Designing a nanobody against a bacterial YdhG-like domain-containing protein

Target sequence: MWKCPKCGREFKNTEQDHFCGKPNSIDEYIAAQSESVRPLLQSIRETIHAAAPEATEKISWQMPTFWQDENLIHFAAFKKHIGIYPGGEATAEFAERLAGYRTSKGAIQLPLGKPIDDELIADIVAWRIRRKAKGSEIT

Starting nanobody: QLQLVESGGGLVQAGGSLRLSCTASGSHDDWGWFRQGPGKEREFVAYIFVFIGLTYYADSVKGRFTISRDNAKNTLYLQMNSLKSEDTAVYYCAAEVFTGGGFDDVWGKGTRVTVSS

The two are predicted to dock like this:
Amino acid sequence: MWKCPKCGREFKNTEQDHFCGKPNSIDEYIAAQSESVRPLLQSIRETIHAAAPEATEKISWQMPTFWQDENLIHFAAFKKHIGIYPGGEATAEFAERLAGYRTSKGAIQLPLGKPIDDELIADIVAWRIRRKAKGSEIT
Amino acid sequence: QLQLVESGGGLVQAGGSLRLSCTASGSHDDWGWFRQGPGKEREFVAYIFVFIGLTYYADSVKGRFTISRDNAKNTLYLQMNSLKSEDTAVYYCAAEVFTGGGFDDVWGKGTRVTVSS
């Protein structure tokens, strides 16, 4: 493990070429958010981790991400909502349960004034893992 | 090994346009454009989250630059309009890839853009 002396990001290779402008971790991302959203982000992170215990945390350019053989799900805080990005197959599969949310292809908006539906998030992540495992075997 | 090859750089007058291309030789995760101007540190320009197609731009280029992708050609584009002298830089394509022990950034060699006044 090599830790960049400038930005503090850790890499496998010594002096790994990288961009120093990203947060180092999901912890650093969450710590940079307003106090009112930090618990919501931490709850979402823990829910995703519990549903995907083998996934690796990373930051994909400013966005918290869980990765397991490929990007599994992203999430991020915005001014009026938290964005959840499980991909277009997931938003299509869960369309009925998502009817009360603003959605687009691959994206879900969780309003900050509404309680987080942990079970929905967990079910989406579990479905993504099962779907991806079958897809990996084909390709 | 993933390789990234940029092209499309050159000399252009202020107010002009250029389109940069980056072709990837294999599988990767998300990718984007970065640049390094004379005497400056490398900075973020634009990024695309491949999984959902979400794009993200540095404030200095919003409204002038557009990132896009051709999945069939495994090619990333940067359309640069209304160019300013401050946009003079070597432009790099970069992608994230998992290497078994962590995530690494893979970088192209860069393509030079010079904006003359």

The site on this YdhG-like protein combines aromatic residues (Phe19, Trp61, Trp67, Phe78, Tyr85) with basic and polar ones (Arg9, Lys58, Ser60, Asn71). Every structure and outcome here is computed, and no binding has been measured. Numbering is sequential along each chain and follows no antibody scheme. Each trial makes substitutions in the parent, the best binder so far. The starting nanobody cannot be placed reliably on the target, so its contacts are unknown.

1. Suppose the binder takes Phe51 to Gly and Thr99 to Leu. What happens to its predicted binding? Probably little change at all. Removing a ring and adding an aliphatic side chain leaves its position uncertain, and the parent stays.

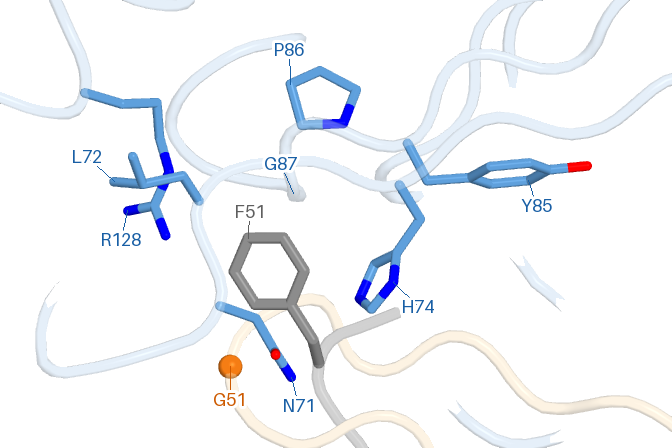
Phe51 to Gly near target Asn71, His74 and Arg128, with the old side chain gray, the new one orange and target residues blue. Dashes in these pictures mark polar contacts in a single prediction; the text counts only contacts that most of the models share.

2. In the model, do Leu54 to Lys and Phe103 to Tyr tighten or loosen the complex? They loosen it. Both add polarity, but there are no dependable contacts to explain the loss.

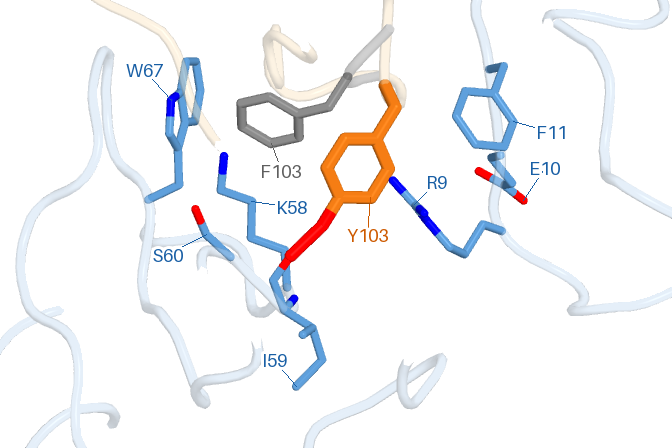
Phe103 to Tyr, with target Arg9, Lys58 and Trp67.

3. Would Ile52 to Val, Leu54 to Phe and Thr99 to Leu help or hurt the predicted interaction? Neither, really. With these hydrophobic replacements, the binder still has no definite position.

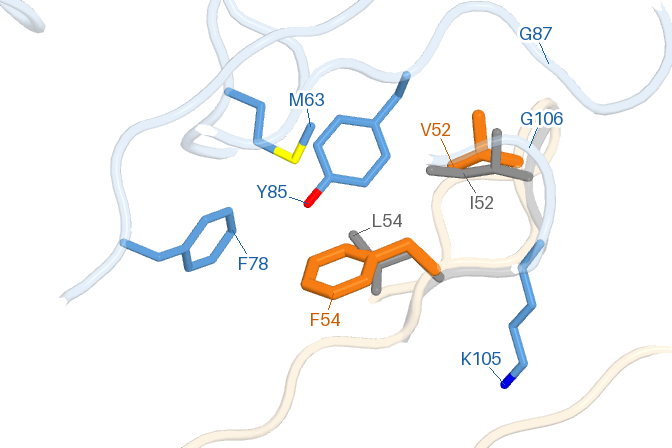
Ile52 to Val and Leu54 to Phe, with target Tyr85 and Gly87.

4. With Phe51 to Ser and Asp104 to Gly, which way does predicted binding move? Downward. A ring and a negative charge are gone, but the uncertain structure cannot show which matters.

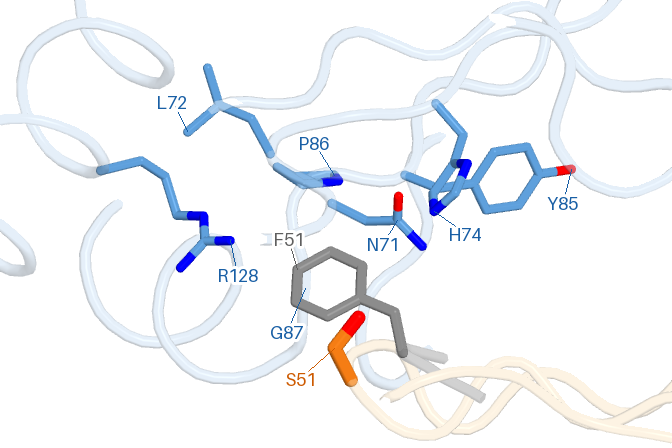
Phe51 to Ser, with target Asn71, Leu72 and Arg128.

5. Would Phe49 to Ile with Phe103 to Met count as affinity maturation? No, the pair erodes predicted affinity. Two aromatic rings are lost, though no reliable contacts reveal their roles.

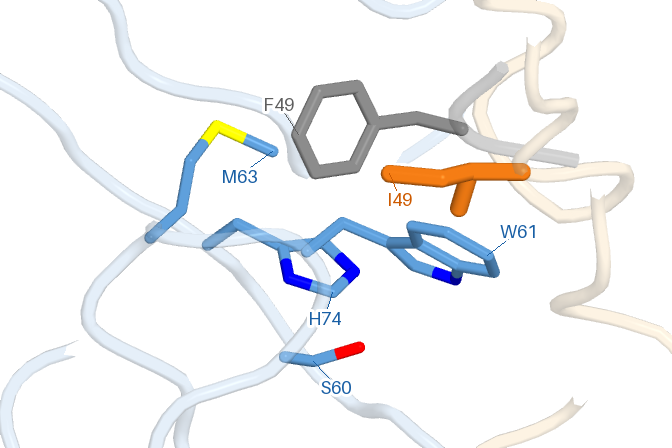
Phe49 to Ile, with target Trp61, Met63 and His74.

6. Will the target be bound less tightly after Tyr56 to Trp? No, more tightly, the model predicts. The binder now takes a definite position, with its Trp56 against target Trp61, Met63 and Phe78. The larger indole ring probably anchors it on this hydrophobic patch. This variant becomes the parent.

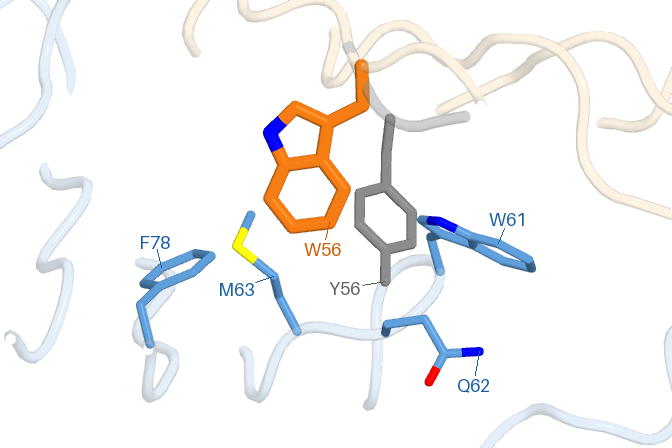
Tyr56 to Trp, with target Trp61, Met63 and Phe78.

7. Suppose Trp56 to Val, Glu96 to Leu and Phe98 to Met are introduced. In the parent, Trp56 covers that hydrophobic patch, Phe98 touches target Trp67, and Glu96 forms salt bridges with target Lys22 and Lys58 and a hydrogen bond to the target's Trp61 backbone. What happens to predicted binding? It weakens greatly, and the placement becomes unreliable. Lost aromatic surface and lost charge pairing could both contribute.

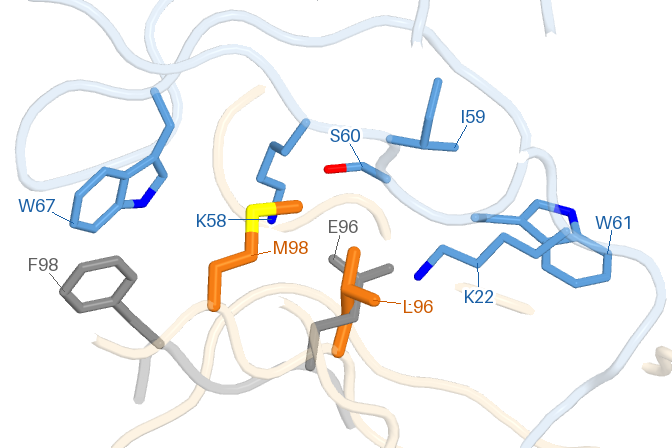
Glu96 to Leu and Phe98 to Met, overlaid on the parent's pose, with target Lys22, Lys58 and Trp67.

8. Binder Phe51 lies against target Asn71, Leu72, Pro86, Gly87 and Arg128, while Phe103 meets target Lys58 and Trp67, and Asp105 pairs with target Arg9 and Lys22. Do Phe51 to Tyr, Phe103 to Gln and Asp105 to Leu tighten or loosen the modelled complex? They loosen it severely. No clear arrangement survives, perhaps because two nonpolar contacts turn more polar as the salt bridges disappear.

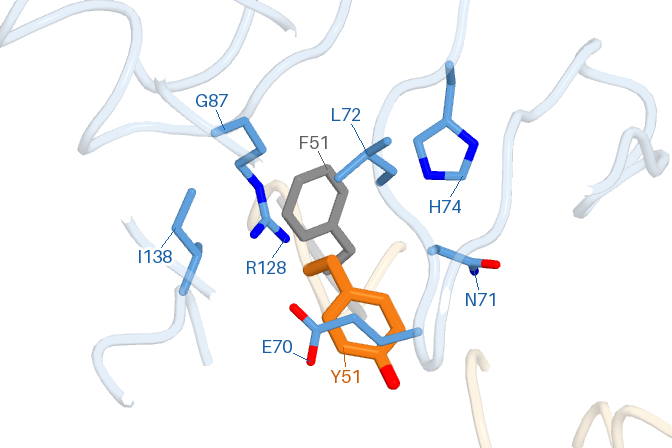
Phe51 to Tyr, with target Asn71, Leu72 and Arg128.

9. Would Leu54 to Phe and Asp105 to Pro help or hurt, given that the leucine touches target Tyr85 and the aspartate pairs with target Arg9 and Lys22? They hurt predicted binding and leave the placement uncertain. This parent may depend on those salt bridges, but neither substitution is tested alone.

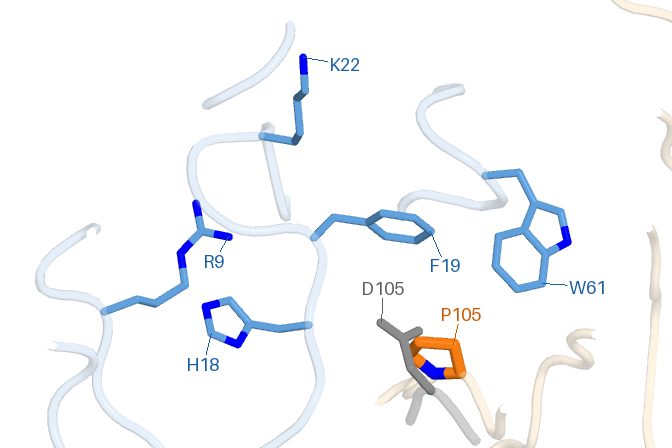
Asp105 to Pro, with target Arg9, Phe19 and Lys22.

10. Glu96 to Thr and Asp105 to Arg replace the acids that between them pair with target Arg9, Lys22 and Lys58. Which way does predicted binding move? Sharply downward, with no settled complex. Removing one negative charge and reversing another probably suits this basic surface poorly.

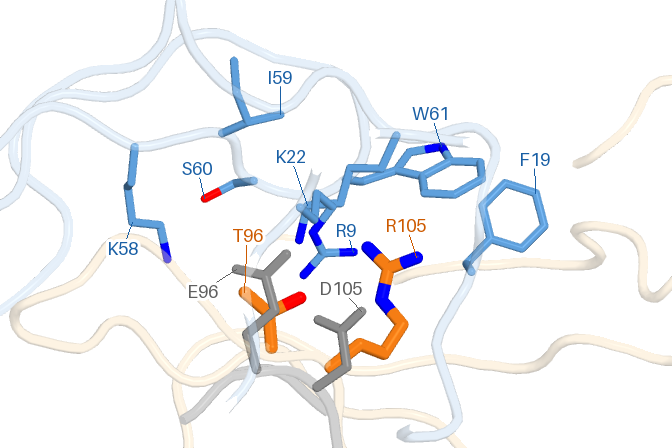
Glu96 to Thr and Asp105 to Arg, overlaid on the parent's pose, with target Arg9, Lys22 and Lys58.

11. Binder Ile52 rests against target His74, Tyr85 and Gly87, and Asp104 hydrogen-bonds to target Gln16. Would Ile52 to Arg with Asp104 to Leu mature affinity? No, predicted affinity falls steeply, and the binder loses its defined position. A long, charged arginine may fit badly where a compact hydrophobic group sits, though the leucine could also contribute.

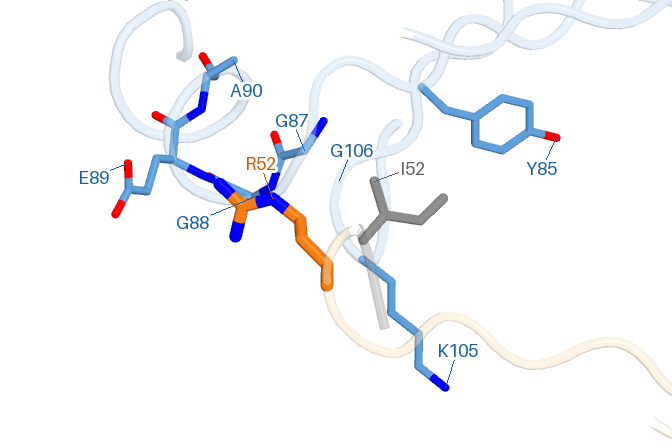
Ile52 to Arg, overlaid on the parent's pose, with target Tyr85, Gly87 and Lys105.

12. Phe51 to Gly removes the ring lying by target Leu72 and Arg128, Ile52 to Val trims the side chain against target His74, and Asp104 to Gly removes the partner of target Gln16. Will the target be bound less tightly? No, more tightly in the model, and all three carry forward. Gly51 only grazes target Arg128, Val52 meets target His74, Pro86 and Gly87, and Gly104 has no lasting partner. Binder Asp30 gains a salt bridge to target Lys58, and binder Val50 a backbone hydrogen bond to target Asn71. Smaller residues may let the loops settle more favorably.

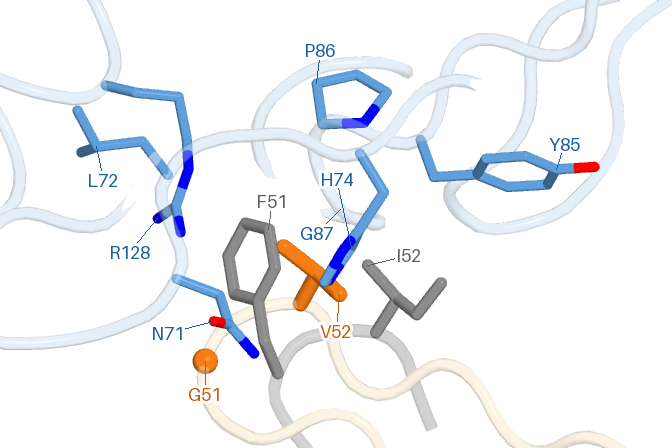
Phe51 to Gly and Ile52 to Val, with target His74, Pro86 and Arg128.

13. Suppose the binder takes Asp29 to Trp, Phe103 to Pro and Gly104 to Tyr. Asp29 pairs with target Lys58 and hydrogen-bonds to target Trp67, Phe103 touches both, and Gly104 makes no consistent contact. What happens to predicted binding? It weakens greatly, leaving no trustworthy placement. Lost polar bonds, added bulk and a stiffened loop are all plausible causes.

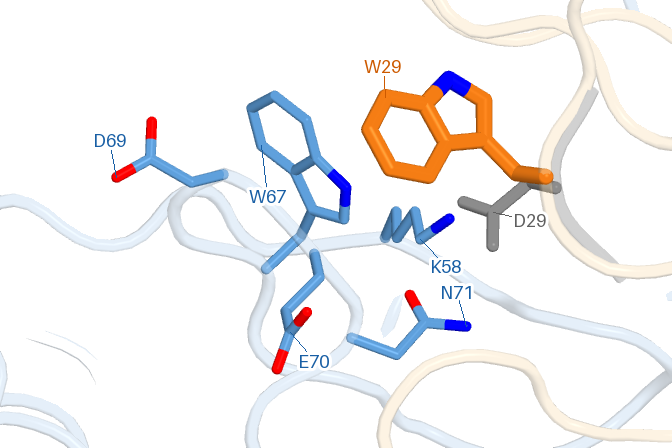
Asp29 to Trp, with target Lys58, Trp67 and Asn71.

14. Binder Asp30 pairs with target Lys58 and hydrogen-bonds to target Ser60 and Asn71, while Asp105 pairs with target Arg9. Do Asp30 to Ala and Asp105 to Ser tighten or loosen the modelled complex? They loosen it drastically, and its geometry becomes uncertain. Neither replacement can form a salt bridge, and alanine has no side-chain hydrogen bonds, which may explain the loss.

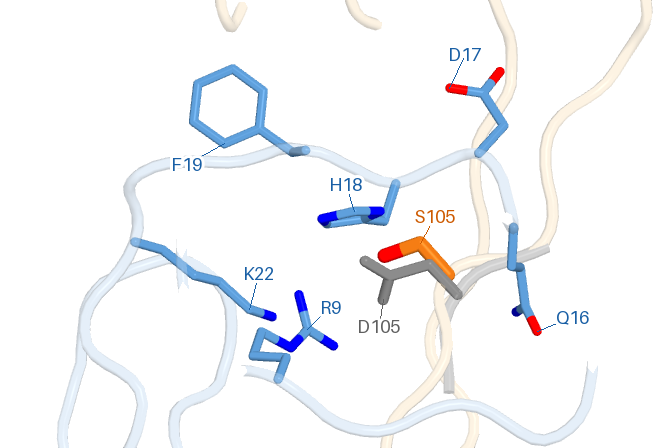
Asp105 to Ser, overlaid on the parent's pose, with target Arg9, Phe19 and Lys22.

15. Would Phe98 to Tyr and Asp105 to Pro help or hurt, when the phenylalanine touches target Trp67 and the aspartate pairs with target Arg9? They help predicted binding, and both are kept. The binder shifts: Pro105 lies against target Asp17, His18 and Phe19, while Tyr98 has no regular partner. Binder Asp30 and Trp31 gain contact with target Trp61 as binder Phe44 and Trp56 lose it. Glu96 reaches target Ser60, and Val52 leaves target Gly87. Proline's packing may compensate for the salt bridge, although trial 9 suggests this depends on the surrounding sequence.

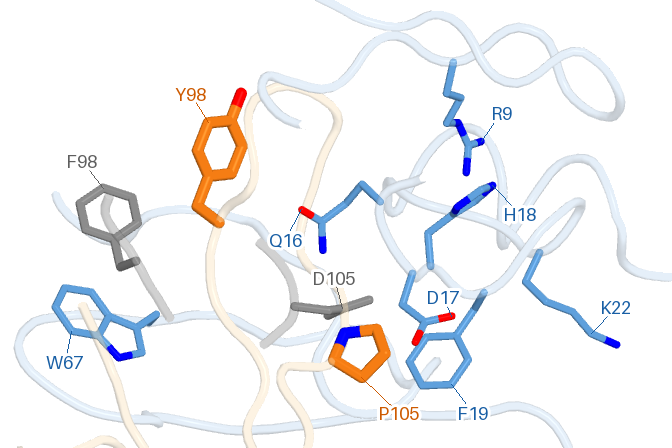
Phe98 to Tyr and Asp105 to Pro, with target His18, Phe19 and Trp67.

16. Binder Leu54 touches target Tyr85, and Gly101 makes a backbone hydrogen bond to target Asn24. With Leu54 to Trp and Gly101 to Thr, which way does predicted binding move? Steeply downward. Trp54 spreads over target Tyr85, Gly106 and Ala107, but binder Trp56 loses its contact with that tyrosine, and Thr101 lacks the bond to target Asn24. The new indole may crowd its neighbor, or threonine may distort a turn that needs glycine.

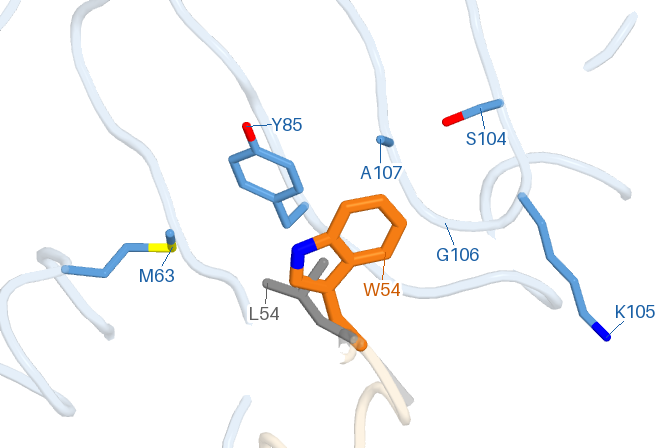
Leu54 to Trp, with target Tyr85, Gly106 and Ala107.

17. Binder Leu54 still touches target Tyr85, while Thr99 meets target Gln16 and shares a backbone hydrogen bond with target Lys12. Would Leu54 to Phe with Thr99 to Leu mature affinity? Yes, predicted affinity rises, giving a new parent. Phe54 stays on target Tyr85, and Leu99 contacts target Phe11, Gln16 and His18. Target Phe19 exchanges binder Phe34 for contact with Glu96 and a backbone hydrogen bond with Phe103, which leaves target Lys58. Binder Asp30 also nestles against target Ser60. Broader hydrophobic contact probably helps, and trial 3 suggests the pair may need an already well-seated binder.

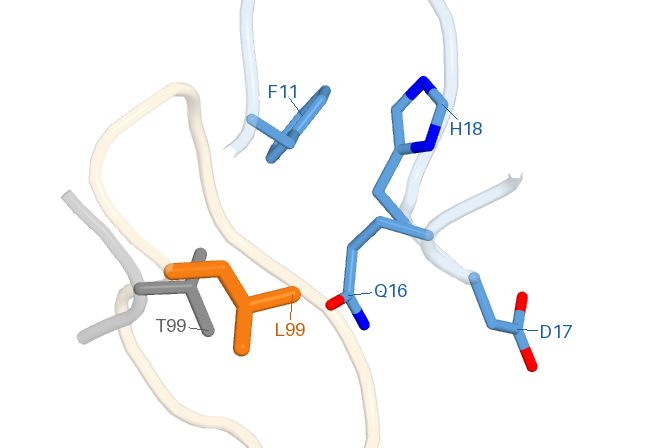
Thr99 to Leu, with target Phe11, Gln16 and His18.

18. Binder Trp31 makes a backbone hydrogen bond to target Trp61. Will the target be bound less tightly after Trp31 to Tyr? No, it is predicted to be bound more tightly, and the substitution is kept. Tyr31 preserves that bond, and binder Asp29 gains a backbone hydrogen bond to target Asn71. The smaller ring may act indirectly, by letting the loop adjust.

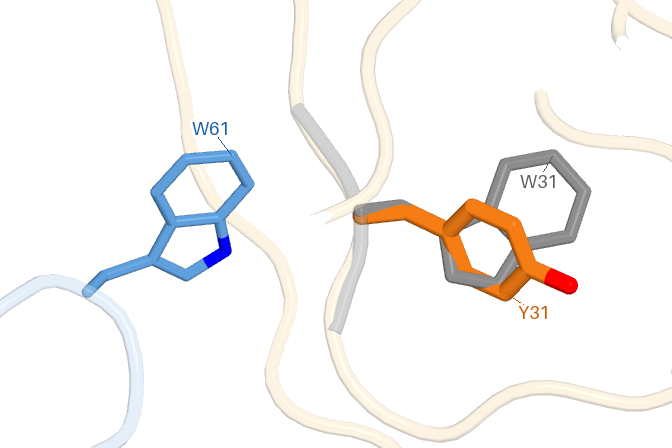
Trp31 to Tyr, with target Trp61.

The best design overall comes from trial 18. It differs from the start by Tyr31, Gly51, Val52, Phe54, Trp56, Tyr98, Leu99, Gly104 and Pro105, and has a confidently modelled interface with far better predicted binding.

Final nanobody: QLQLVESGGGLVQAGGSLRLSCTASGSHDDYGWFRQGPGKEREFVAYIFVGVGFTWYADSVKGRFTISRDNAKNTLYLQMNSLKSEDTAVYYCAAEVYLGGGFGPVWGKGTRVTVSS

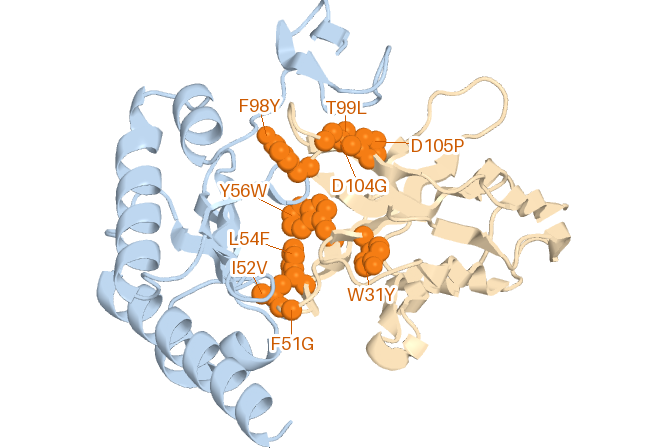
The whole final complex, with the target pale blue, the binder pale orange and side chains that differ from the start as orange spheres.

What does this target want from a binder? The predictions favor aromatic residues over its hydrophobic surface: Trp56 against target Phe78 and Tyr85, Phe54 on the same tyrosine, and Phe34, Tyr47 and Phe49 around target Trp61. They also favor keeping the binder's acids at 29, 30 and 96, which together bond to target Lys58, Ser60, Trp61, Trp67 and Asn71. Aliphatic residues suit the flanking patches, with Val52 by target His74, Leu99 by target Phe11 and Pro105 by target Phe19, while binder Gly101 and Phe103 supply backbone hydrogen bonds. Only Trp56 and Tyr31 show their benefit as single substitutions, so the other preferences rest on groups of changes and on contacts.

With that caution, the predictions argue against stripping the acids at 30 and 96, placing positive charge at 52, 54 or 105, replacing Phe103, or combining tryptophan at 54 with threonine at 101.